Tuning a minibinder against N-(5'-phosphoribosyl)anthranilate isomerase

An aspartate on a loop of the target, N-(5'-phosphoribosyl)anthranilate isomerase, sits where two helices of a 77-residue minibinder meet its surface. All structures and binding changes described here are computed, coming from a model's assessment of predicted interfaces rather than from measurement.

Target sequence: MSNVRSKICGITRIEDALAAAEAGADAIGFVFYAKSPRAVDVRQARAIIAELPPFVTTVGLFVNASRCELNEILEVVPLDLLQFHGDETPQDCEGYHRPWIKALRVRPGDDLEAACRLYAGARGILLDTYVPGVPGGTGEAFDWSLVPARLGKPIILAGGLSADNVGQAIAQVKPYAVDVSGGVEQAKGIKDAAKIEAFMRAVKQA

Starting binder: GQAEAFERMKARAAEDGEFDESFDEAFRGIMNNPGMSDDEKGHELQDLIHAIQARVSQTEAFHAFRDAVSAFVHADL

Here is the predicted structure of the unmutated complex.
């Protein structure tokens, strides 16, 4: 039984949030990036969060949001943790009085230890390695050997994860947490409860 | 998309004396490289964004360019 934590991201419906919580997910994520097929507005996010049991961490995902936009969202949506997924500098991530994580797209040769030092204020680093299957393509999982055995911050492994590969990813990387979005969906932004359950079983059995 | 937004950002940065010709060379090298996969292009465009945002004012034109790159890089978020 592994202690690896889990986040189900791209939640757009109350029933999917509840399915994630029932399956034992530690966190759920809301995408506040309007161009995403998984995007939610503040009313949707508030309505979903109002139905959650109390020990589920709520994570907001942002891509290059302005301070004004982000502050407006934080005034009305009770987000516990901020995920900065764009080109945000370390300074851009500070000043919201919320813990935050920084997502990095990883390639061979990247100095992940330097990135952890640069984002010193981050509570964790999310490694996003999904190769885009831009119309007609296929997604590929990140080469997990690129992750150093030790980094100065908790690592959240993301990108191309599913019930079929998460056990191997956990065994190889030994991350603090795993993050899944499309790998537990029946359609973009619509989760599949059976896939969520299978993913969570695979995480726990790793 | 990215090419049109880049040209507007280039023109706007040039008005302030902030545009370096190396940015133009880098952008063309990325967009016109048939051997570069979409994932590789995404990484190179993000590197370019980081280099530009360290050196030029973050105008509406710069944000429009960064948004066009973000739409490409983060299509499946």
């Amino acid at each position: 039984m592994s202690n690896v934590r889990s986040k189900i991201c791209g939640i757009t419906r109350i029933e999917d949030a509840l399915a994630a919580a029932e399956a034992g997910a530690d966190a759920i994520g809301f995408v506040f990036y309007a161009k995403s097929p998984r995007a939610v507005d503040v009313r949707q996010a508030r309505a979903i969060i109002a139905e959650l049991p109390p020990f589920v961490t709520t994570v907001g995902l942002f891509v290059n949001a302005s301070r004004c936009e982000l502050n407006e969202i934080l005034e009305v949506v009770p987000l516990d943790l901020l995920q900065f997924h764009g080109d945000e500098t370390p300074q851009d991530c500070e000043g919201y009085h919320r813990p935050w994580i920084k997502a990095l797209r990883v390639r061979p040769g990247d100095d992940l230890e330097a990135a952890c030092r640069l984002y010193a204020g981050a509570r964790g680093i999310l490694l996003d390695t999904y190769v885009p299957g831009v119309p007609g393509g296929t997604g590929e999982a990140f080469d997990w050997s690129l992750v150093p055995a030790r980094l100065g911050k908790p690592i959240i492994l993301a990108g191309g994860l599913s019930a079929d590969n998460v056990g191997q990813a956990i065994a190889q990387v030994k991350p603090y947490a795993v993050d899944v979005s499309g790998g537990v969906e029946q359609a973009k932004g619509i989760k599949d409860a059976a896939k969520i359950e299978a993913f969570m079983r695979a995480v726990k059995q790793a | 998309g990215q090419a049109e937004a880049f040209e507007r950002m280039k023109a706007r940065a040039a008005e302030d004396g902030e545009f370096d010709e190396s940015f133009d060379e880098a952008f063309r090298g990325i967009m016109n490289n048939p051997g570069m996969s979409d994932d590789e292009k995404g990484h190179e465009l993000q590197d370019l964004i980081h280099a530009i945002q360290a050196r030029v004012s973050q105008t509406e034109a710069f944000h429009a360019f960064r948004d066009a790159v973000s739409a490409f890089v983060h299509a499946d978020l």

That aspartate is Asp87. The binder's third helix runs past it and the target's Arg105 and Arg107, while the fourth helix and tail reach the target's Tyr33, Arg38, Asn64 and His85. Each mutant makes one change to the incumbent, the best design so far, and is compared with it.

What happens with His50Arg, in the binder's third helix?

Result: Predicted binding is probably weaker. His50 rests against the target's Asp87 and hydrogen-bonds to it, whereas arginine only grazes it. A complementary charge apparently cannot make up for a well-placed ring.

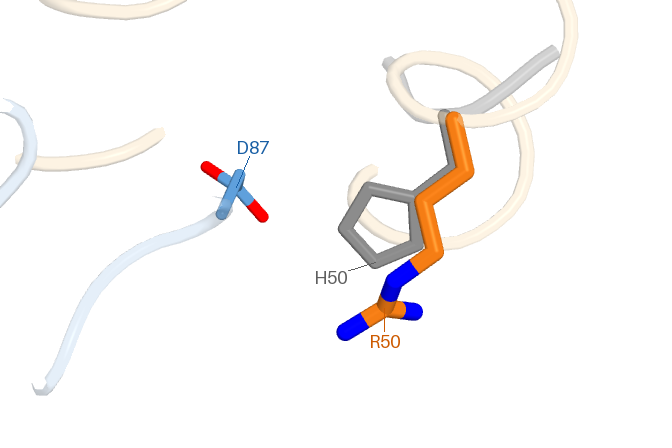
His50Arg beside target Asp87, with the old side chain gray, the new one orange and the target blue. The close-ups each come from a single predicted structure, whose polar contacts are dashed; the text follows the consensus of the predictions, so the two can differ.

How does Leu77Glu, at the binder's last residue, fare?

Result: Predicted binding is far weaker. Leu77 nestles against the target's Leu61 and His85 while its backbone hydrogen-bonds to Ser36 and Arg38. The mutant cannot be placed reliably on the target, plausibly because a carboxylate is costly to bury in this partly nonpolar spot.

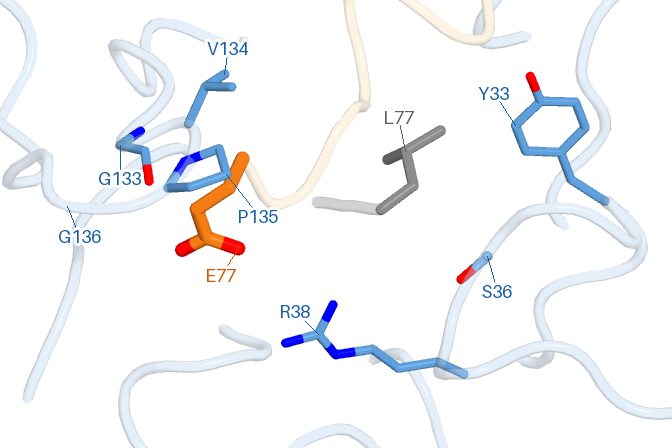
Leu77Glu overlaid on the incumbent's pose, with target residues including Tyr33, Ser36 and Arg38.

What does Ile49Met do in the third helix?

Result: It weakens predicted binding. Both side chains lie against the target's Asp87, but binder Glu44 loses its salt bridge to target Arg107, and binder Arg66 slips off Asp87. The flexible methionine may shift how the helix sits.

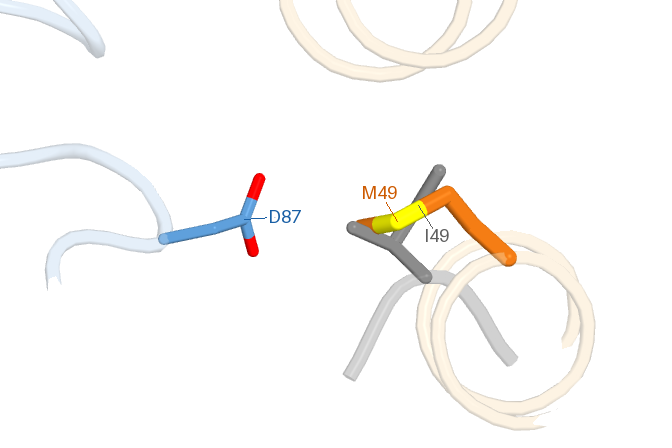
Ile49Met next to target Asp87.

What follows from Arg66Leu, in the fourth helix?

Result: The mutant is predicted to bind far more weakly. Arg66 lies along the target's Asn64 and Asp87, and with leucine no dependable bound arrangement emerges. A shorter, purely nonpolar side chain seems ill suited to these polar neighbours.

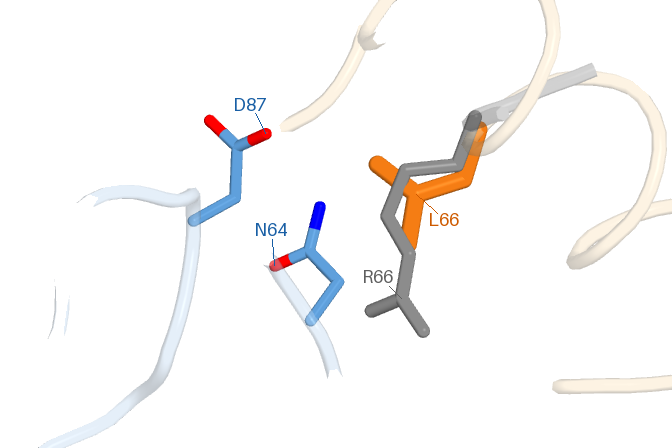
Arg66Leu with target Asn64 and Asp87.

How does Ile49Leu compare with the incumbent?

Result: Predicted binding is about the same, so isoleucine stays. Leucine keeps the contact with the target's Asp87. Binder Arg66 again loses its own contact there, which suggests that this loss alone does not explain the methionine result.

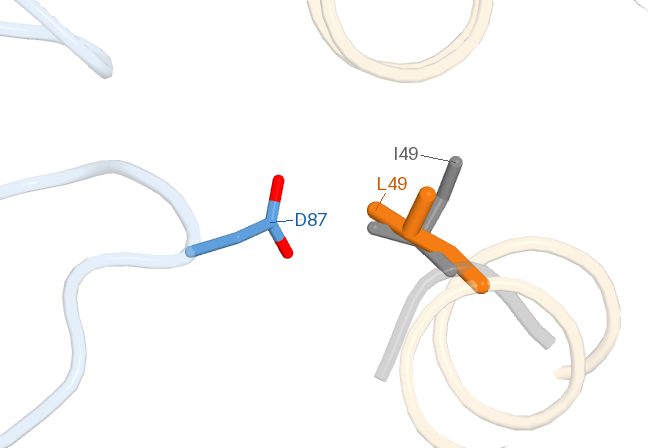
Ile49Leu next to target Asp87.

What is the effect of His43Trp, in the third helix?

Result: Predicted binding weakens. Tryptophan leans on the target's Arg105 and Arg107 as histidine does, but the salt bridges from binder Glu44 to target Arg107 and binder Asp76 to target Lys188 disappear. Accommodating the larger ring may displace the binder.

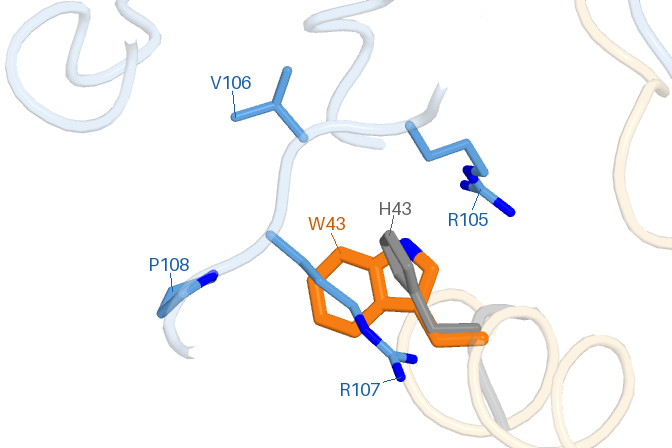
His43Trp with target Arg105, Val106, Arg107 and Pro108.

How does the fourth helix respond to Ala71Ile?

Result: Predicted binding is much weaker. Ala71 hydrogen-bonds through its backbone to the target's Tyr33, and the mutant has no trustworthy placement. Such a close approach probably leaves little room for a branched side chain.

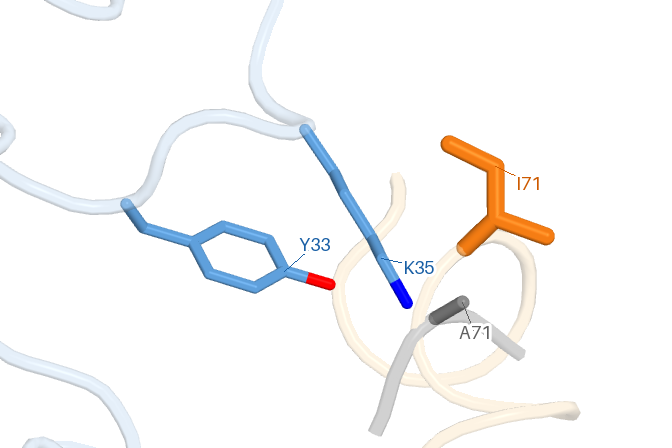
Ala71Ile near target Tyr33 and Lys35.

What about His74Phe, a turn further along that helix?

Result: Predicted binding is stronger, and this mutant becomes the incumbent. His74 touches the target's His85 and hydrogen-bonds to its backbone. Phenylalanine gives up that bond but fits against Val63, His85 and Gly86, while binder Gln46 gains a hydrogen bond to target Asp87. Broader packing and the new bond appear to outweigh the loss.

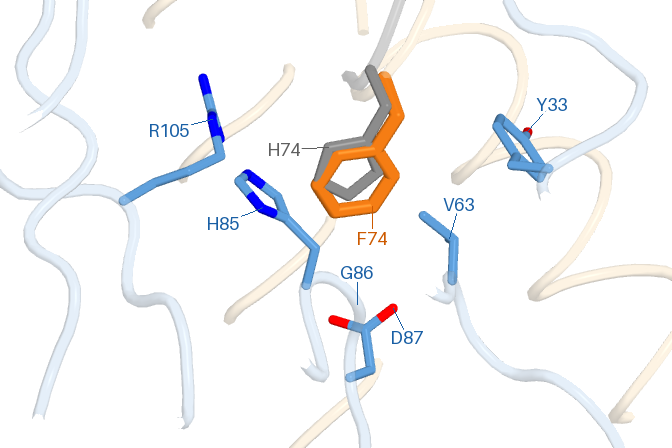
His74Phe among target Tyr33, Val63, His85, Gly86, Asp87 and Arg105.

With Phe74 in place, what does Gly42Ser do in the third helix?

Result: Predicted binding is essentially unchanged, and glycine is kept. Either residue only brushes the target's Arg105, so the added hydroxyl seems to find no useful partner.

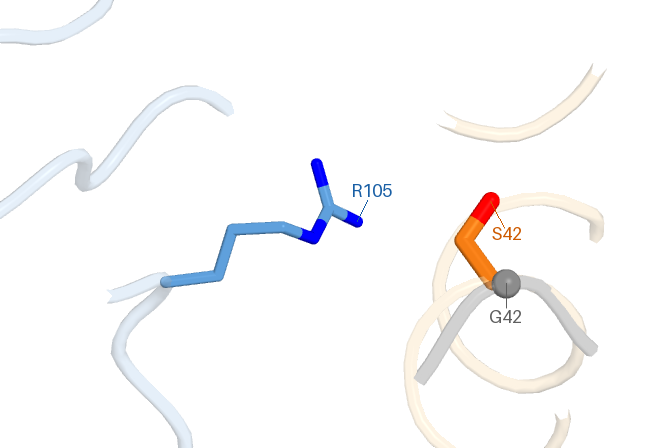
Gly42Ser near target Arg105.

What comes of Glu15Arg, a charge reversal in the first helix?

Result: Predicted binding holds level, and the incumbent stands. Neither side chain makes lasting contact with the target, which is consistent with charge mattering little here.

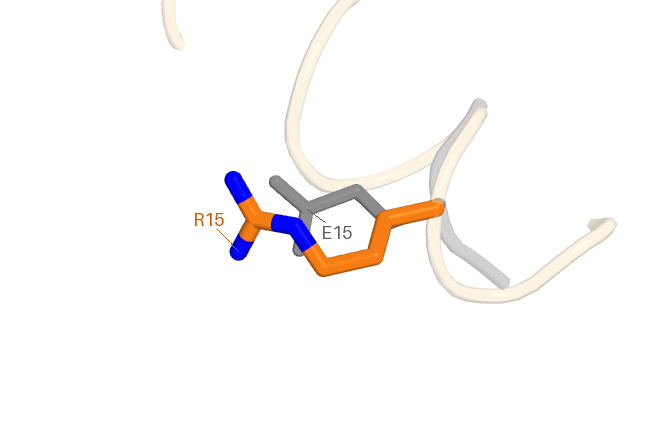
Glu15Arg, with no target residue near enough to draw.

How does Arg55Asn, in the third helix, turn out?

Result: Predicted binding is far weaker. Neither residue steadily touches the target, and the accompanying loss of contact between binder Arg66 and target Asp87 is tolerated in Ile49Leu. The contacts do not explain this result, though asparagine's poor helix-forming tendency could play a part.

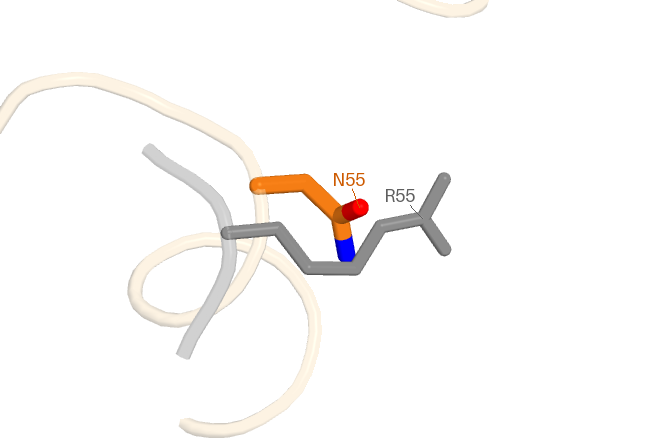
Arg55Asn, with no target residue close enough to show.

What does Leu77Met do at the binder's tail?

Result: It greatly weakens predicted binding. Where leucine holds the tail against the target's Leu61 and His85, methionine leaves the binder without a reliable position. Taken with Leu77Glu, this suggests that leucine's branched shape matters as well as its nonpolar character.

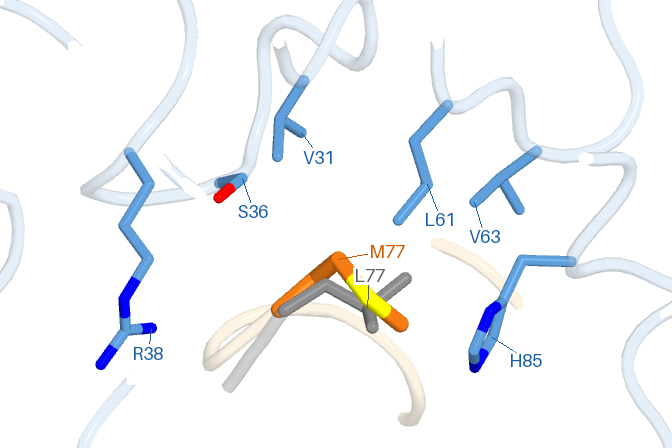
Leu77Met among target Val31, Ser36, Arg38, Leu61, Val63 and His85.

How does His43Phe fare in the third helix?

Result: Much weaker binding is predicted. Phenylalanine keeps histidine's contacts with the target's Arg105 and Arg107 and adds Val106 and Tyr130, yet binder Asp39 loses its salt bridge to Arg105. Both larger rings tried here cost a nearby ion pair, so compact, polar histidine may fit this charged network better.

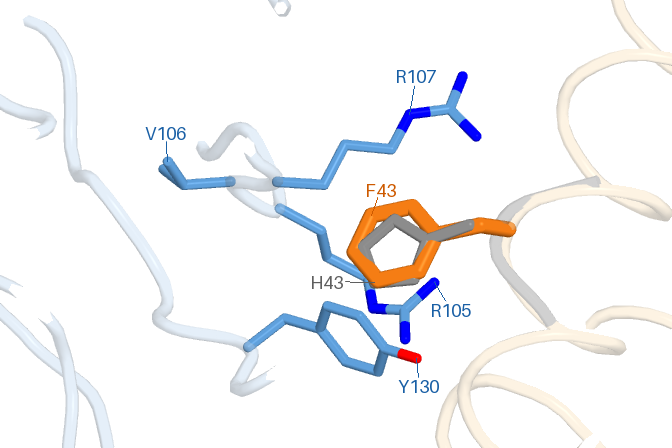
His43Phe with target Arg105, Val106, Arg107 and Tyr130.

What happens with Arg66Lys, in the fourth helix?

Result: Predicted binding weakens sharply. Lysine still meets the target's Asn64 but not Asp87, and binder His50 loses its hydrogen bond to Asp87. Positive charge alone seems insufficient, and arginine's broad, flat end may help organize this region.

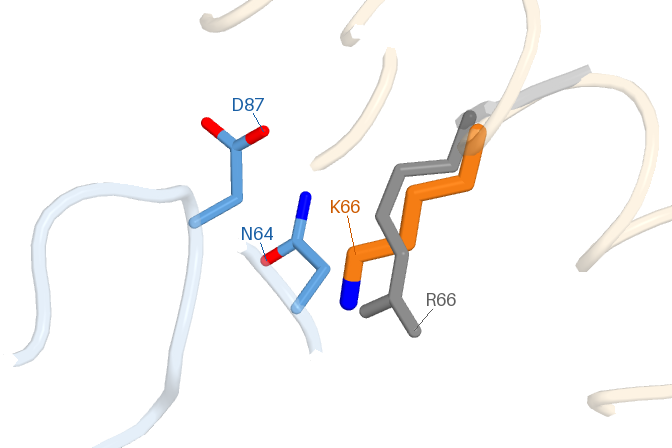
Arg66Lys with target Asn64 and Asp87.

What is the effect of Gln58Arg, in the loop between the third and fourth helices?

Result: Predicted binding strengthens, and Arg58 joins Phe74 in the incumbent. Glutamine has no lasting target contact, whereas arginine forms a salt bridge with the target's Asp92, likely thanks to its reach and charge. Binder Arg66 stops touching target Asp87, but the balance is favorable.

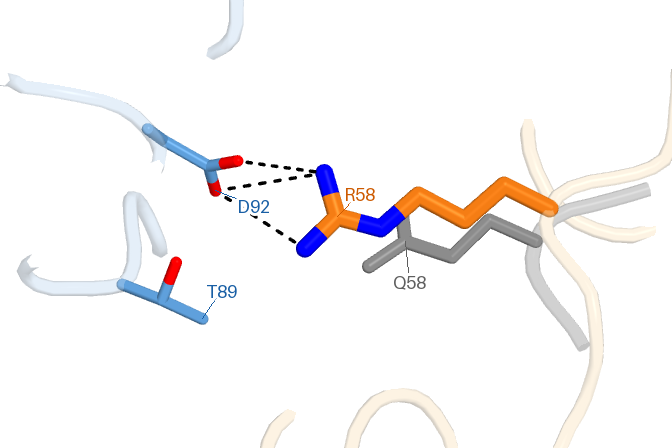
Gln58Arg with target Thr89 and Asp92.

On this incumbent, what does Gln53Asn do in the third helix?

Result: Predicted binding is far weaker. Gln53 hydrogen-bonds to the backbone of the target's Asp87, while asparagine only skims Thr89. The bond from binder His50 to Asp87 also goes. The same amide on a chain one carbon shorter apparently cannot reach its partner.

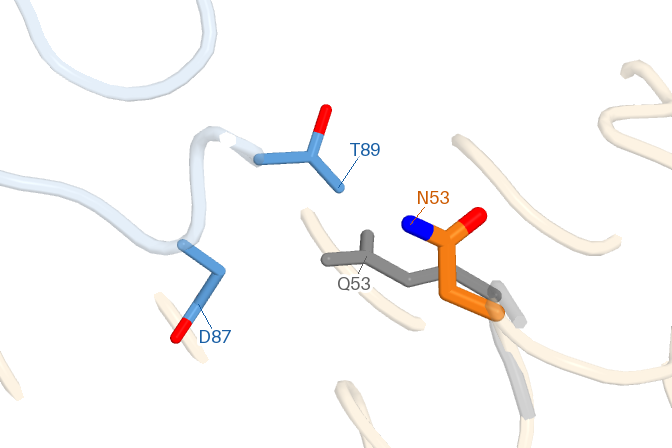
Gln53Asn with target Asp87 and Thr89.

How does Arg66Thr compare?

Result: This mutant is predicted to bind much more weakly. The incumbent's Arg66 rests on the target's Asn64, which threonine hardly reaches, and binder His50 again loses its hydrogen bond to target Asp87. Since Arg66 no longer lies against Asp87 in the incumbent, its value may come from meeting Asn64 and supporting its neighbours.

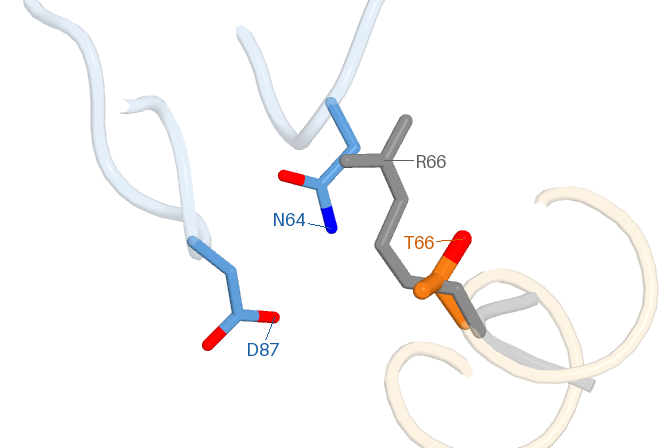
Arg66Thr with target Asn64 and Asp87.

What comes of Asp76Trp, in the binder's tail?

Result: Predicted binding becomes far weaker. In the incumbent, the backbone of Asp76 hydrogen-bonds to the target's Arg38. Tryptophan loses that bond and makes only glancing contact with Arg38 and Lys188. A small acidic residue probably suits this basic patch better than a bulky ring.

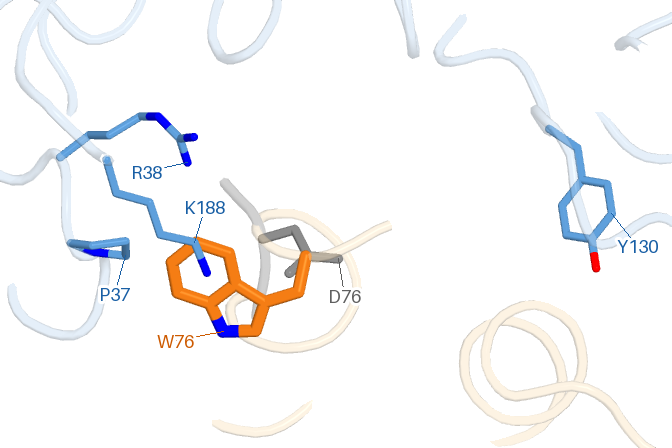
Asp76Trp with target Pro37, Arg38, Tyr130 and Lys188.

The best design carries His74Phe and Gln58Arg. Its interface is modelled with confidence, and its predicted binding is far stronger than that of the starting binder.

Final binder: GQAEAFERMKARAAEDGEFDESFDEAFRGIMNNPGMSDDEKGHELQDLIHAIQARVSRTEAFHAFRDAVSAFVFADL

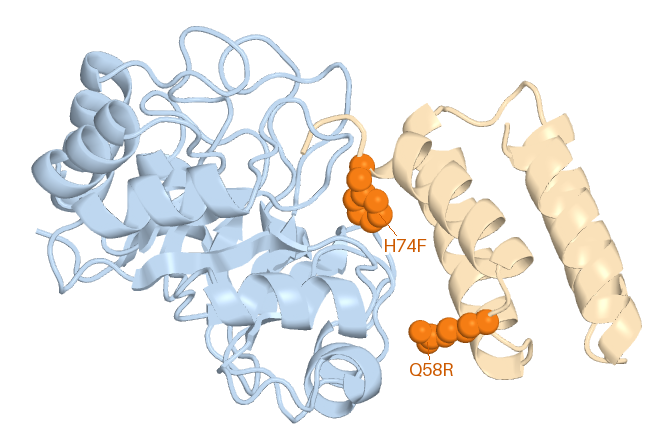
The whole final complex, with the target pale blue, the binder pale orange and the changed side chains, Arg58 and Phe74, as orange spheres.

The predictions favor a binder that surrounds the target's Asp87 and Asn64 with polar groups of the right length and shape. On the binder, that means glutamine at 53, arginine at 66 and probably histidine at 50, with Gln46 and Ser70 adding hydrogen bonds. Isoleucine or leucine serves at 49. The target's Arg105 and Arg107 are met by binder Asp39, Glu44 and Asp47 around a compact His43, and an arginine at binder position 58 extends the interface to target Asp92.

Near the target's Leu61, Val63 and His85, the predictions favor closely fitted nonpolar side chains, namely the binder's Phe74 and Leu77, with small Ala71 and acidic Asp76 alongside. They argue against added bulk at binder positions 43, 71 and 76, methionine at 49, and asparagine at 55 despite its lack of steady target contact. Even chemically similar replacements at 53, 66 and 77 are best avoided, since reach and shape appear to count there as much as chemical class.